The starting design was a 64-residue minibinder of three helices, directed against a redoxin domain-containing protein from a Chloroflexota bacterium. It could not be placed on the target with any confidence, so none of its side chains had an assignable partner. All structures and binding effects described here were computed rather than measured, and they may be mistaken.

Target sequence: MSLNVGDLAPDFELLNGAGDTVRLSDFKGQKVIVVFYPLAFSGICQNELTDYNAKADRIKAAGARVLGVSVDSFFAVGAFADAIGLDDSITLLSDFPDHAAGEAYGAYNSQTGFNERVTVVIDEDGRIVYKVHNPAPDRRDEEEALAALG

Starting binder sequence: MSELEKEYIKALKEFIEEAEELGIEDEEMEKLFKEQFKELEILSEEDKIKLVEQMKRQLPFFMQ

Structure prediction before any mutation:
Amino acid sequence: MSLNVGDLAPDFELLNGAGDTVRLSDFKGQKVIVVFYPLAFSGICQNELTDYNAKADRIKAAGARVLGVSVDSFFAVGAFADAIGLDDSITLLSDFPDHAAGEAYGAYNSQTGFNERVTVVIDEDGRIVYKVHNPAPDRRDEEEALAALG
Amino acid sequence: MSELEKEYIKALKEFIEEAEELGIEDEEMEKLFKEQFKELEILSEEDKIKLVEQMKRQLPFFMQ
Repeated sequence: MSLNVGDLAPDFELLNGAGDTVRLSDFKGQKVIVVFYPLAFSGICQNELTDYNAKADRIKAAGARVLGVSVDSFFAVGAFADAIGLDDSITLLSDFPDHAAGEAYGAYNSQTGFNERVTVVIDEDGRIVYKVHNPAPDRRDEEEALAALG
Repeated sequence: MSELEKEYIKALKEFIEEAEELGIEDEEMEKLFKEQFKELEILSEEDKIKLVEQMKRQLPFFMQ
């Protein structure tokens, strides 16, 4: 089943780098950018998240949050967030070991064992207003997701 | 030794063997998987196996 603009975004419950539970439904009433990416510390992944971090003031001005999701364990996503120096508006989440969020969003590639590059922008009511799906080698344009915030 | 411990040791041996086949030196492997090696120390045996299998699948993609 594929997700389309207008669909209700599937909920998920994942750990952040501190081991705390984070649910998508915790952000109801806010706009959320969910960024599925392949692997912590890989070059394109770091560049994309660094770009979001450079634009943290725009994210916060929109009252929005960014949630990055990978197959990495929570130690690894925590170390990755710290290495970039991510603003509080950007949180990295671990989809290890079940990959349930990646599966629900069609991002998880069972042949490679990690995510393709799926970005979903979710409005205050939990509905998808923007989606892009790139293969793992193909960097996304973060400006498109930020523009979808309105 | 439990069956899960045997399975973990087997998975770890296979990971090391695949890294060697790809020409990855021990020092480079430790850099690539520093956080994963730390996390293996605290995971359940079942989750250790899952993490090592995931690390093994990732090896070819770090050699690009």

Each variant was built from the parent sequence, meaning the best design up to that point, and compared with it. Substitutions always refer to the binder.

## Variant 1: Q54H

Q54H replaced the amide of Gln54, in helix 3, with an imidazole ring. Its effect was to reduce predicted binding. The binder still had no reliable position on the target, so no contact could account for the loss, and the starting design remained the parent sequence.

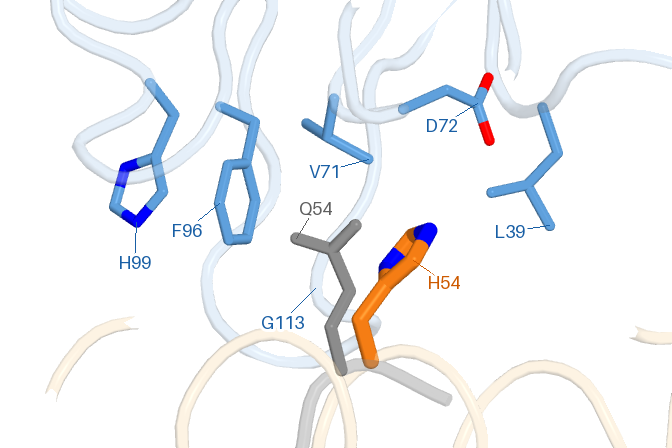
Q54H with target Val71, Asp72, Phe96 and His99; in the close-ups the old side chain is gray, the new one orange and the target's residues blue. In every panel, a dashed line is a polar contact in that particular model; only those that persist from model to model count as bonds in the text.

## Variant 2: K38R+E39Q+Q58L+F62W

In helix 2, Lys38 became arginine and Glu39 lost its charge. In helix 3, Gln58 became hydrophobic and Phe62 gained a larger ring. Benchmarked against the parent sequence, the variant ranked lower for predicted binding. Its placement stayed uncertain, no substitution could be singled out, and all four were dropped.

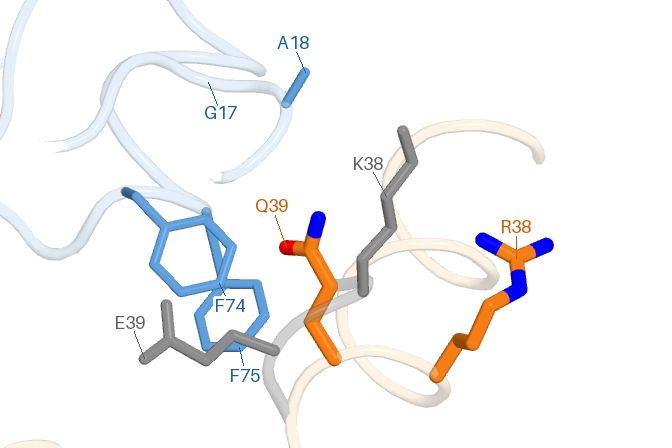
E39Q and K38R with target Gly17, Ala18, Phe74 and Phe75, the old binder superimposed on the new pose.

## Variant 3: D47N+F61Y

These helix 3 substitutions neutralized Asp47 and added a hydroxyl to Phe61, neither of which had a known partner. Applied to the parent sequence, they were roughly neutral for computed binding. The model now placed Asn47 against target Phe96 and Tyr61 against target Thr112 and Phe114, but these contacts brought no clear advantage and the pair was not kept.

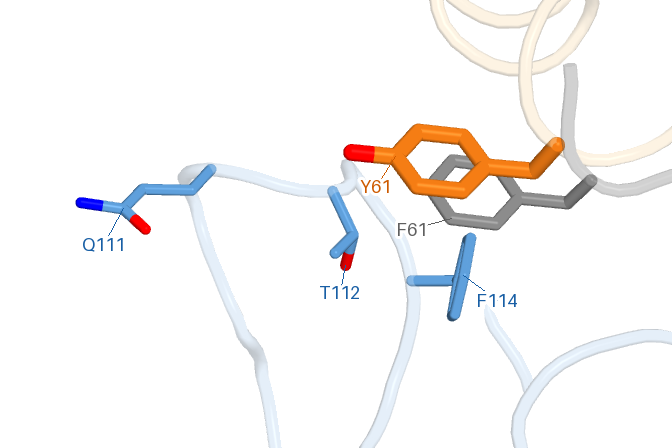
F61Y with target Gln111, Thr112 and Phe114.

## Variant 4: E39V+F61L

Glu39 in helix 2 and Phe61 in helix 3 were exchanged for smaller, aliphatic residues. Together they shifted predicted binding unfavorably. With no dependable model of either complex, the cause could not be traced, and the parent sequence stood.

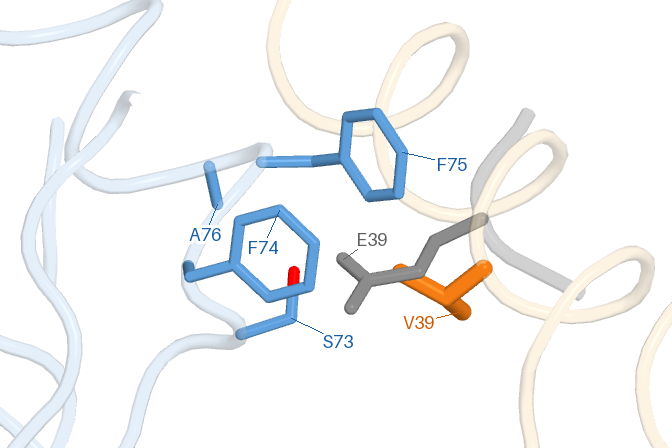
E39V with target Ser73, Phe74, Phe75 and Ala76.

## Variant 5: F15L+E35A+Q36M+Q54N

This set removed the ring of Phe15 in helix 1, made Glu35 and Gln36 in helix 2 nonpolar, and shortened Gln54 in helix 3. The net effect was weaker predicted binding. The binder again found no definite site, leaving the individual effects unknown, and the set was discarded.

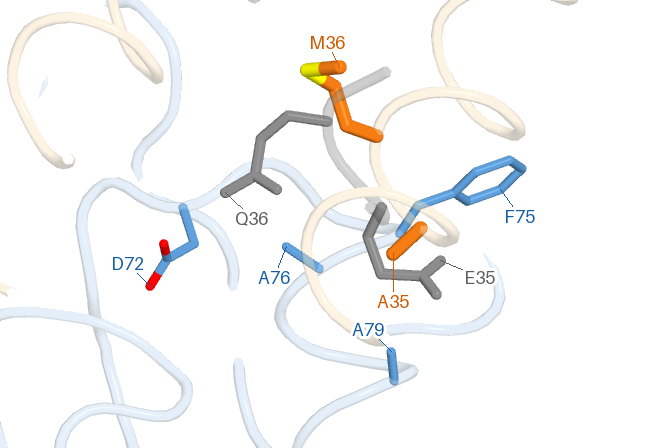
E35A and Q36M with target Asp72, Phe75, Ala76 and Ala79.

## Variant 6: Q54P+F61W

In helix 3, Gln54 became proline and Phe61 became tryptophan. The variant ranked below the parent sequence for modelled binding and was set aside. Its position was unresolved, although proline, which cannot donate a backbone hydrogen bond, may have disturbed the helix.

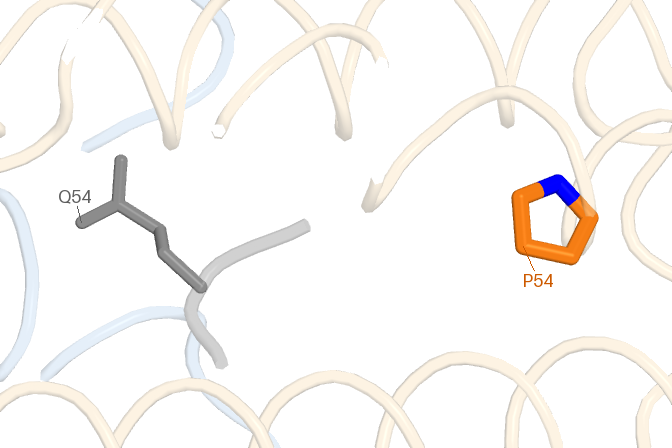
Q54P, with the old binder superimposed on the new pose and no target residue close enough to be drawn.

## Variant 7: E28G+L32M+E35A+Q58I

Helix 2 lost the acidic side chains of Glu28 and Glu35, and its Leu32 became methionine. Gln58 in helix 3 became isoleucine. The combination strongly favored predicted binding, and the variant became the parent sequence.

The binder now had a defined position. Met32 lay against target Phe41 and Ala76, Ala35 against target Phe75, and Ile58 against target Leu39, while Gly28 only grazed target Phe41. Replacing polar groups opposite this hydrophobic surface probably made it easier to bury. No single substitution could be credited, and E35A had also been part of the lower-ranked variant 5.

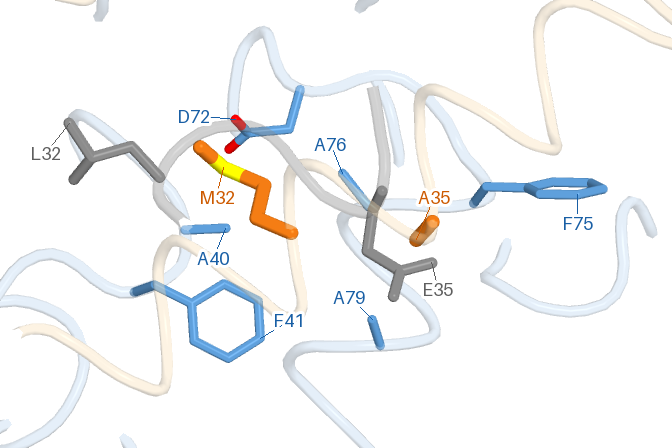
E35A and L32M with target Ala40, Phe41, Asp72, Phe75, Ala76 and Ala79.

## Variant 8: K31I+Q54H

Lys31 in helix 2 had no lasting contact with the target. Gln54 in helix 3 touched target Val71 and Phe96 and formed hydrogen bonds to the backbone of that valine and to target His99. Placed in the parent sequence, K31I+Q54H shifted predicted binding favorably, and both were carried forward.

Ile31 rested on target Phe41, whereas His54 kept only the packing against target Val71. Since Q54H alone had been unfavorable in the starting design, the new hydrophobic contact was a plausible source of the gain. The background had changed, however, so histidine may also have contributed.

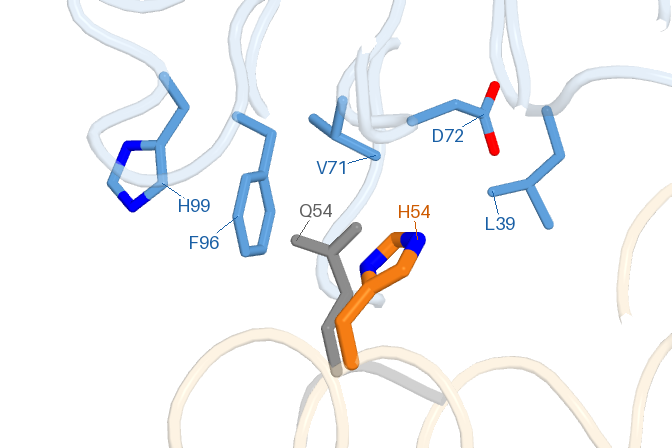
Q54H with target Leu39, Val71, Asp72, Phe96 and His99.

## Variant 9: M32Y

Met32 in helix 2, then lying against target Ala40 and Phe41, was replaced by tyrosine. What this did was reduce predicted binding, so methionine stayed. Tyr32 kept those contacts, reached target Asp72 and Ala76, and hydrogen-bonded to the aspartate. The added contacts did not explain the loss; a rigid ring may have fitted this site less easily than a flexible chain.

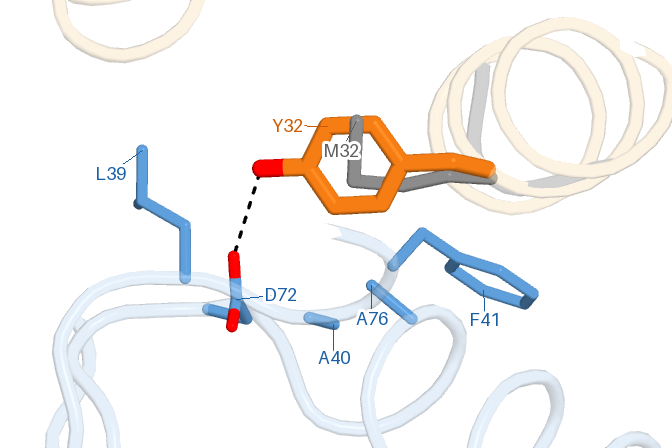
M32Y with target Leu39, Ala40, Phe41, Asp72 and Ala76.

## Variant 10: M32F+H54R

Met32, beside target Ala40 and Phe41, became phenylalanine, and His54, beside target Val71, became arginine. Against the parent sequence, the variant ranked far lower for predicted binding and was rejected. It no longer had a well-defined place on the target. This was consistent with a ring fitting poorly at binder position 32, but the long, charged Arg54 could equally have been responsible.

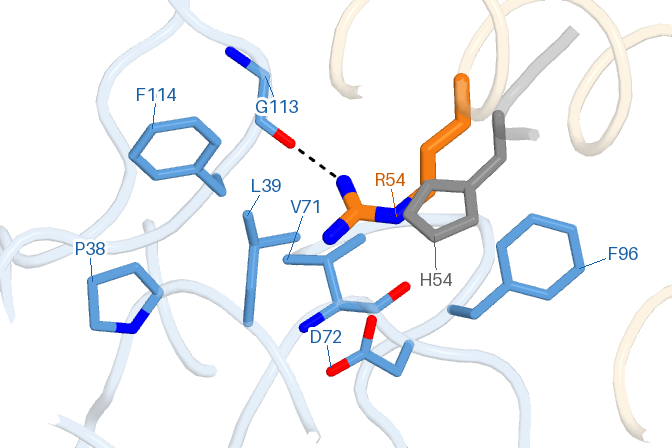
H54R with target Leu39, Val71, Asp72, Phe96 and Phe114.

## Variant 11: E39A+R57L

Glu39 in helix 2 lay along target Ser73, Phe74 and Phe75, hydrogen-bonding to the serine and to the backbone of both phenylalanines. Arg57 in helix 3 bonded to the backbone of target Ser110 and touched target Gly113. Their replacement by alanine and leucine strongly disfavored computed binding, and neither was kept.

Ala39 touched only target Phe75, Leu57 met target Thr112, and Met32 lost target Ala40. A new hydrogen bond from Gln36 to target Ser73 and a salt bridge from Lys50 to target Asp98 did not compensate. The lost backbone bonds were the likely cause, particularly as a carboxylate suits the free amide groups at the start of a helix, here the one bearing target Phe74 and Phe75. The two substitutions were not separated.

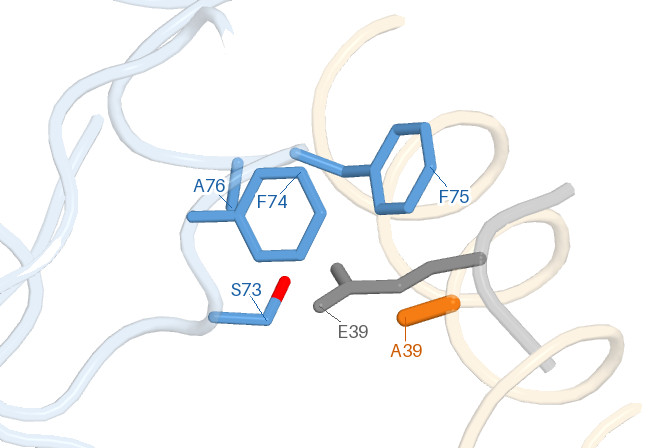
E39A with target Ser73, Phe74, Phe75 and Ala76.

## Variant 12: A35P+F62T

Ala35 in helix 2 sat against target Phe75, and Phe62 in helix 3 against target Leu39 and Ser42. Introducing proline and threonine shifted predicted binding sharply for the worse, and the parent sequence was retained. The binder could no longer be positioned reliably. Proline may have distorted helix 2, and threonine would cover much less surface than a phenyl ring; either could have sufficed.

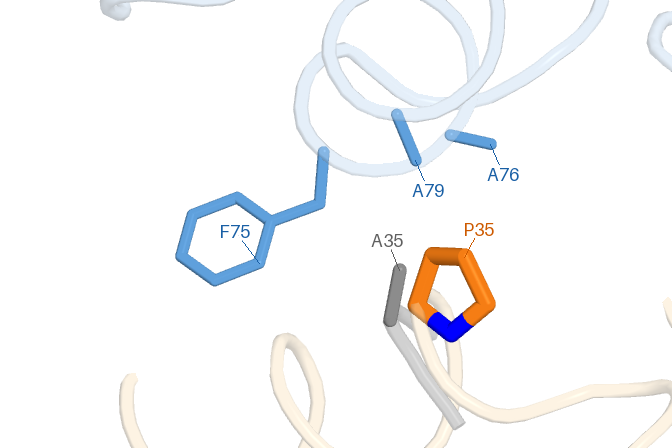
A35P with target Phe75, Ala76 and Ala79.

## Variant 13: L22K+Q36M

Leu22 in helix 1 made no persistent target contact, while Gln36 in helix 2 touched target Ala76. The effect of L22K+Q36M was to boost predicted binding, and both entered the parent sequence.

Lys22 remained out of contact, and Met36 only brushed target Ser73 and Ala76. Elsewhere, Ile58 reached target Phe114 and Arg57 lost its bond to target Ser110. These mixed changes offered no clear explanation for the gain.

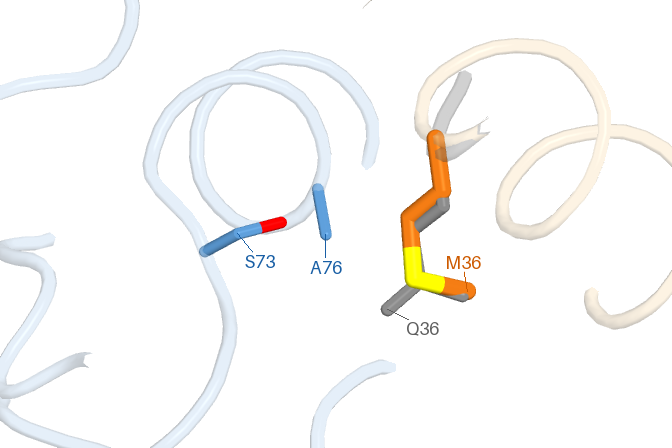
Q36M with target Ser73 and Ala76.

## Variant 14: M32K

Met32, still against target Ala40 and Phe41, was exchanged for lysine, another long, unbranched residue. The variant ranked higher for predicted binding and became the parent sequence.

Lys32 kept the contact with target Phe41, hydrogen-bonded to the backbone of target Ala40 and formed a salt bridge with target Asp72. Arg57 regained its bond to target Ser110, Phe62 exchanged target Phe41 for Ser42, and Ile58 lost target Phe114. Here the gain belonged to one substitution. Lysine probably suited the site because its methylene groups could lie along the aromatic ring while its charged tip reached the polar groups beyond.

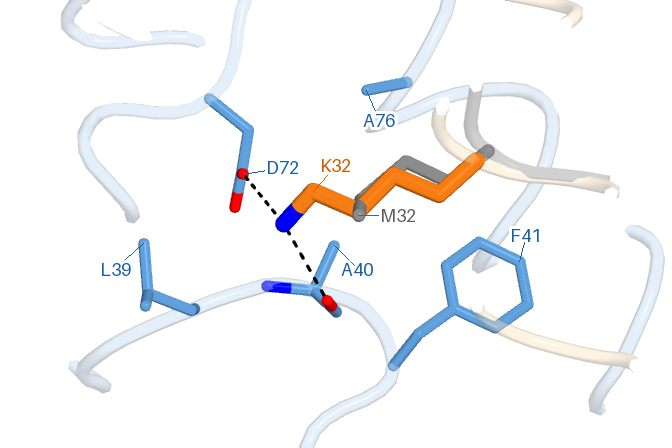
M32K with target Leu39, Ala40, Phe41, Asp72 and Ala76.

## Variant 15: K32M+E45Q

Lys32, with its bonds to target Ala40 and Asp72, was returned to methionine. Glu45, in helix 3 and without a regular target partner, became glutamine. The pair disfavored predicted binding and was dropped.

Met32 touched target Ala40 and Phe41 but made neither polar bond, and Gln45 found no partner. Arg57 lost target Ser110 and Gly113, and Phe62 lost target Ser42. Nonpolar contacts gained by Glu39, Ile58 and Phe62 did not make up the difference. Much of this reversed variant 14, which pointed to the missing lysine as the likely cause.

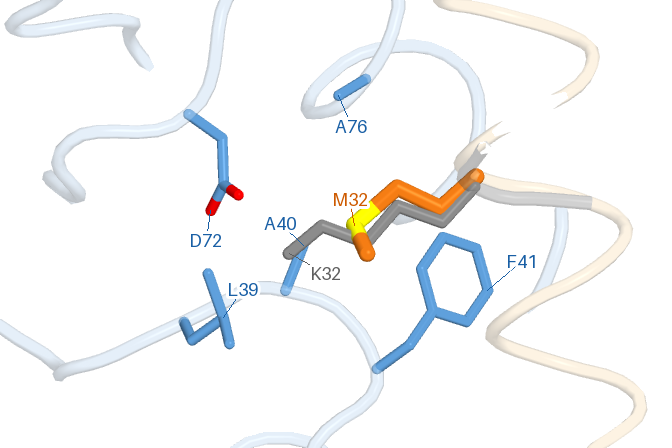
K32M with target Leu39, Ala40, Phe41, Asp72 and Ala76.

## Variant 16: S44N

Ser44, in the loop between helices 2 and 3, had no stable contact with the target. Asparagine there shifted modelled binding unfavorably, so serine was kept. Asn44 was also out of contact, and the added packing of Glu39 against target Phe74 and Phe62 against target Phe41 did not explain the decline. Serine often caps the start of a helix, and replacing it may have altered how helix 3 was held.

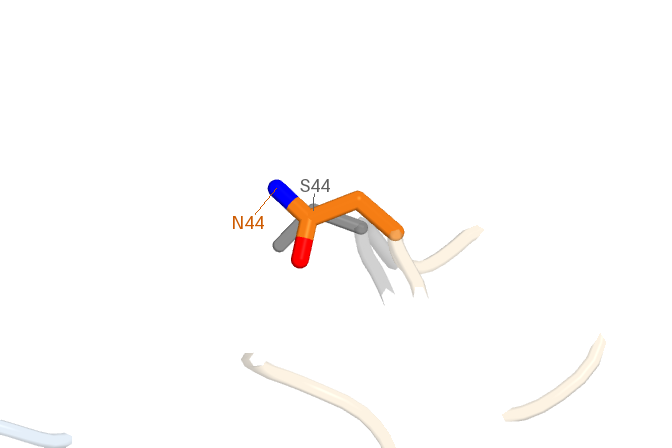
S44N, with no target residue close enough to be drawn.

## Variant 17: K32M+E41K

Lys32, bonded to target Ala40 and Asp72, again became methionine, this time with a charge reversal at Glu41, a helix 2 residue outside the interface. The effect was a large reduction in predicted binding, and the variant was discarded.

Met32 offered only packing against target Ala40 and Phe41, Lys41 made no lasting contact, and Glu39 added target Phe74. The drop exceeded that of variant 15, suggesting a further cost from E41K that the contacts did not reveal.

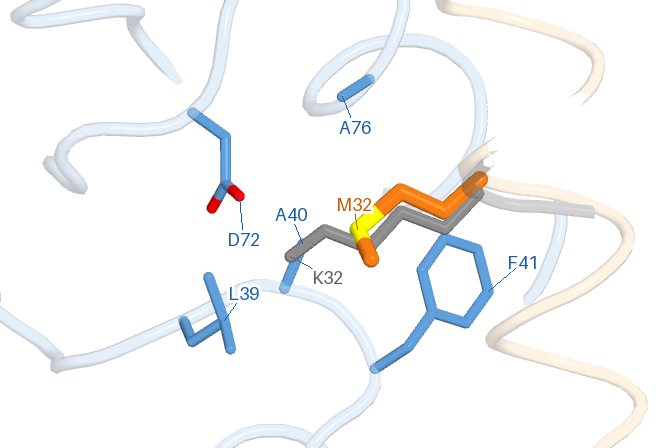
K32M with target Leu39, Ala40, Phe41, Asp72 and Ala76.

## Variant 18: K32Q+E39A+K50E+F61W

In helix 2, Lys32 reached target Ala40, Phe41 and Asp72, and Glu39 bonded to target Ser73, Phe74 and Phe75. In helix 3, Lys50 lay against target Phe96 and Pro97, and Phe61 against target Phe114. With all four replaced, the variant ranked far below the parent sequence for predicted binding and was not kept.

No trustworthy placement remained. Glutamine could not form the salt bridge, alanine lacked the carboxylate, Glu50 put a negative charge in the vicinity of target Asp98, and tryptophan needed more room. Any of these could have contributed.

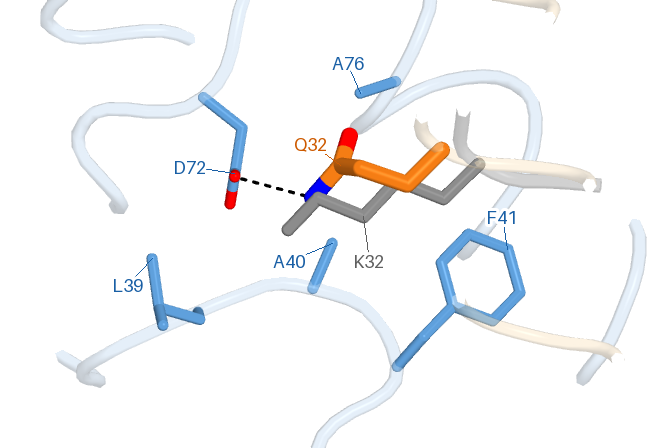
K32Q with target Leu39, Ala40, Phe41, Asp72 and Ala76.

## Variant 19: K6R

Lys6 in helix 1, which had no consistent target contact, became arginine. The substitution was about neutral for predicted binding and was not adopted. Arg6 also stayed clear of the target, as might be expected for a conservative exchange away from the interface.

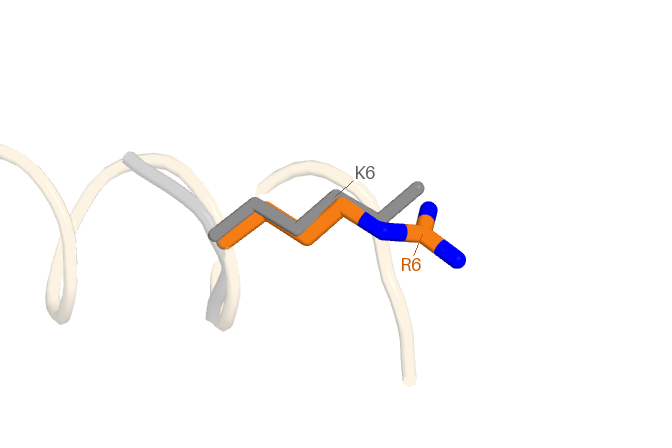
K6R, with no target residue close enough to be drawn.

## The final design

The best design was variant 14, which differed from the start by L22K+E28G+K31I+L32K+E35A+Q36M+Q54H+Q58I. Its predicted binding was far better than that of the starting design, and its interface was modelled with confidence.

Final binder sequence: MSELEKEYIKALKEFIEEAEEKGIEDEGMEIKFKAMFKELEILSEEDKIKLVEHMKRILPFFMQ

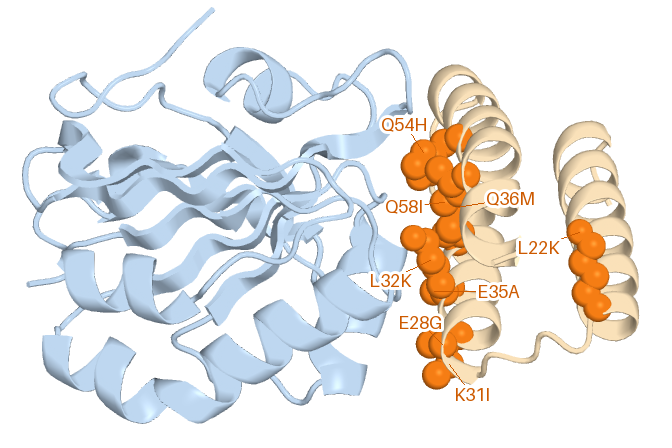
The whole final complex, with the target pale blue, the binder pale orange and the side chains that differ from the start shown as orange spheres.

## What the target favored

The predictions favored a largely hydrophobic face on binder helices 2 and 3. On helix 2, Ile31 covered target Phe41 and Met36 met target Ala76. The small Ala35, with Lys38 and Ile42, surrounded target Phe75, and Ile42 also reached target Phe74. On helix 3, Lys50 and Leu51 lay against target Phe96, His54 against target Val71, Ile58 and Phe62 against target Leu39, and Phe61 against target Phe114. These positions were changed mostly in groups, or not at all, so their individual worth remained uncertain.

Within that face, the predictions favored a few well-placed charged side chains. The clearest case was lysine at binder position 32, which combined packing on target Phe41 with bonds to target Ala40 and Asp72. Glu39, bonding to target Ser73 and the adjoining backbone, and Arg57, reaching the backbone of target Ser110, also appeared worth preserving.

Computed binding argued against an aromatic ring at binder position 32, proline within the contacting helices, and combinations that removed the polar groups of Glu39 and Arg57 or the ring of Phe62. It also favored leaving the binder's Ser44 and probably its Glu41 in place, although neither touched the target.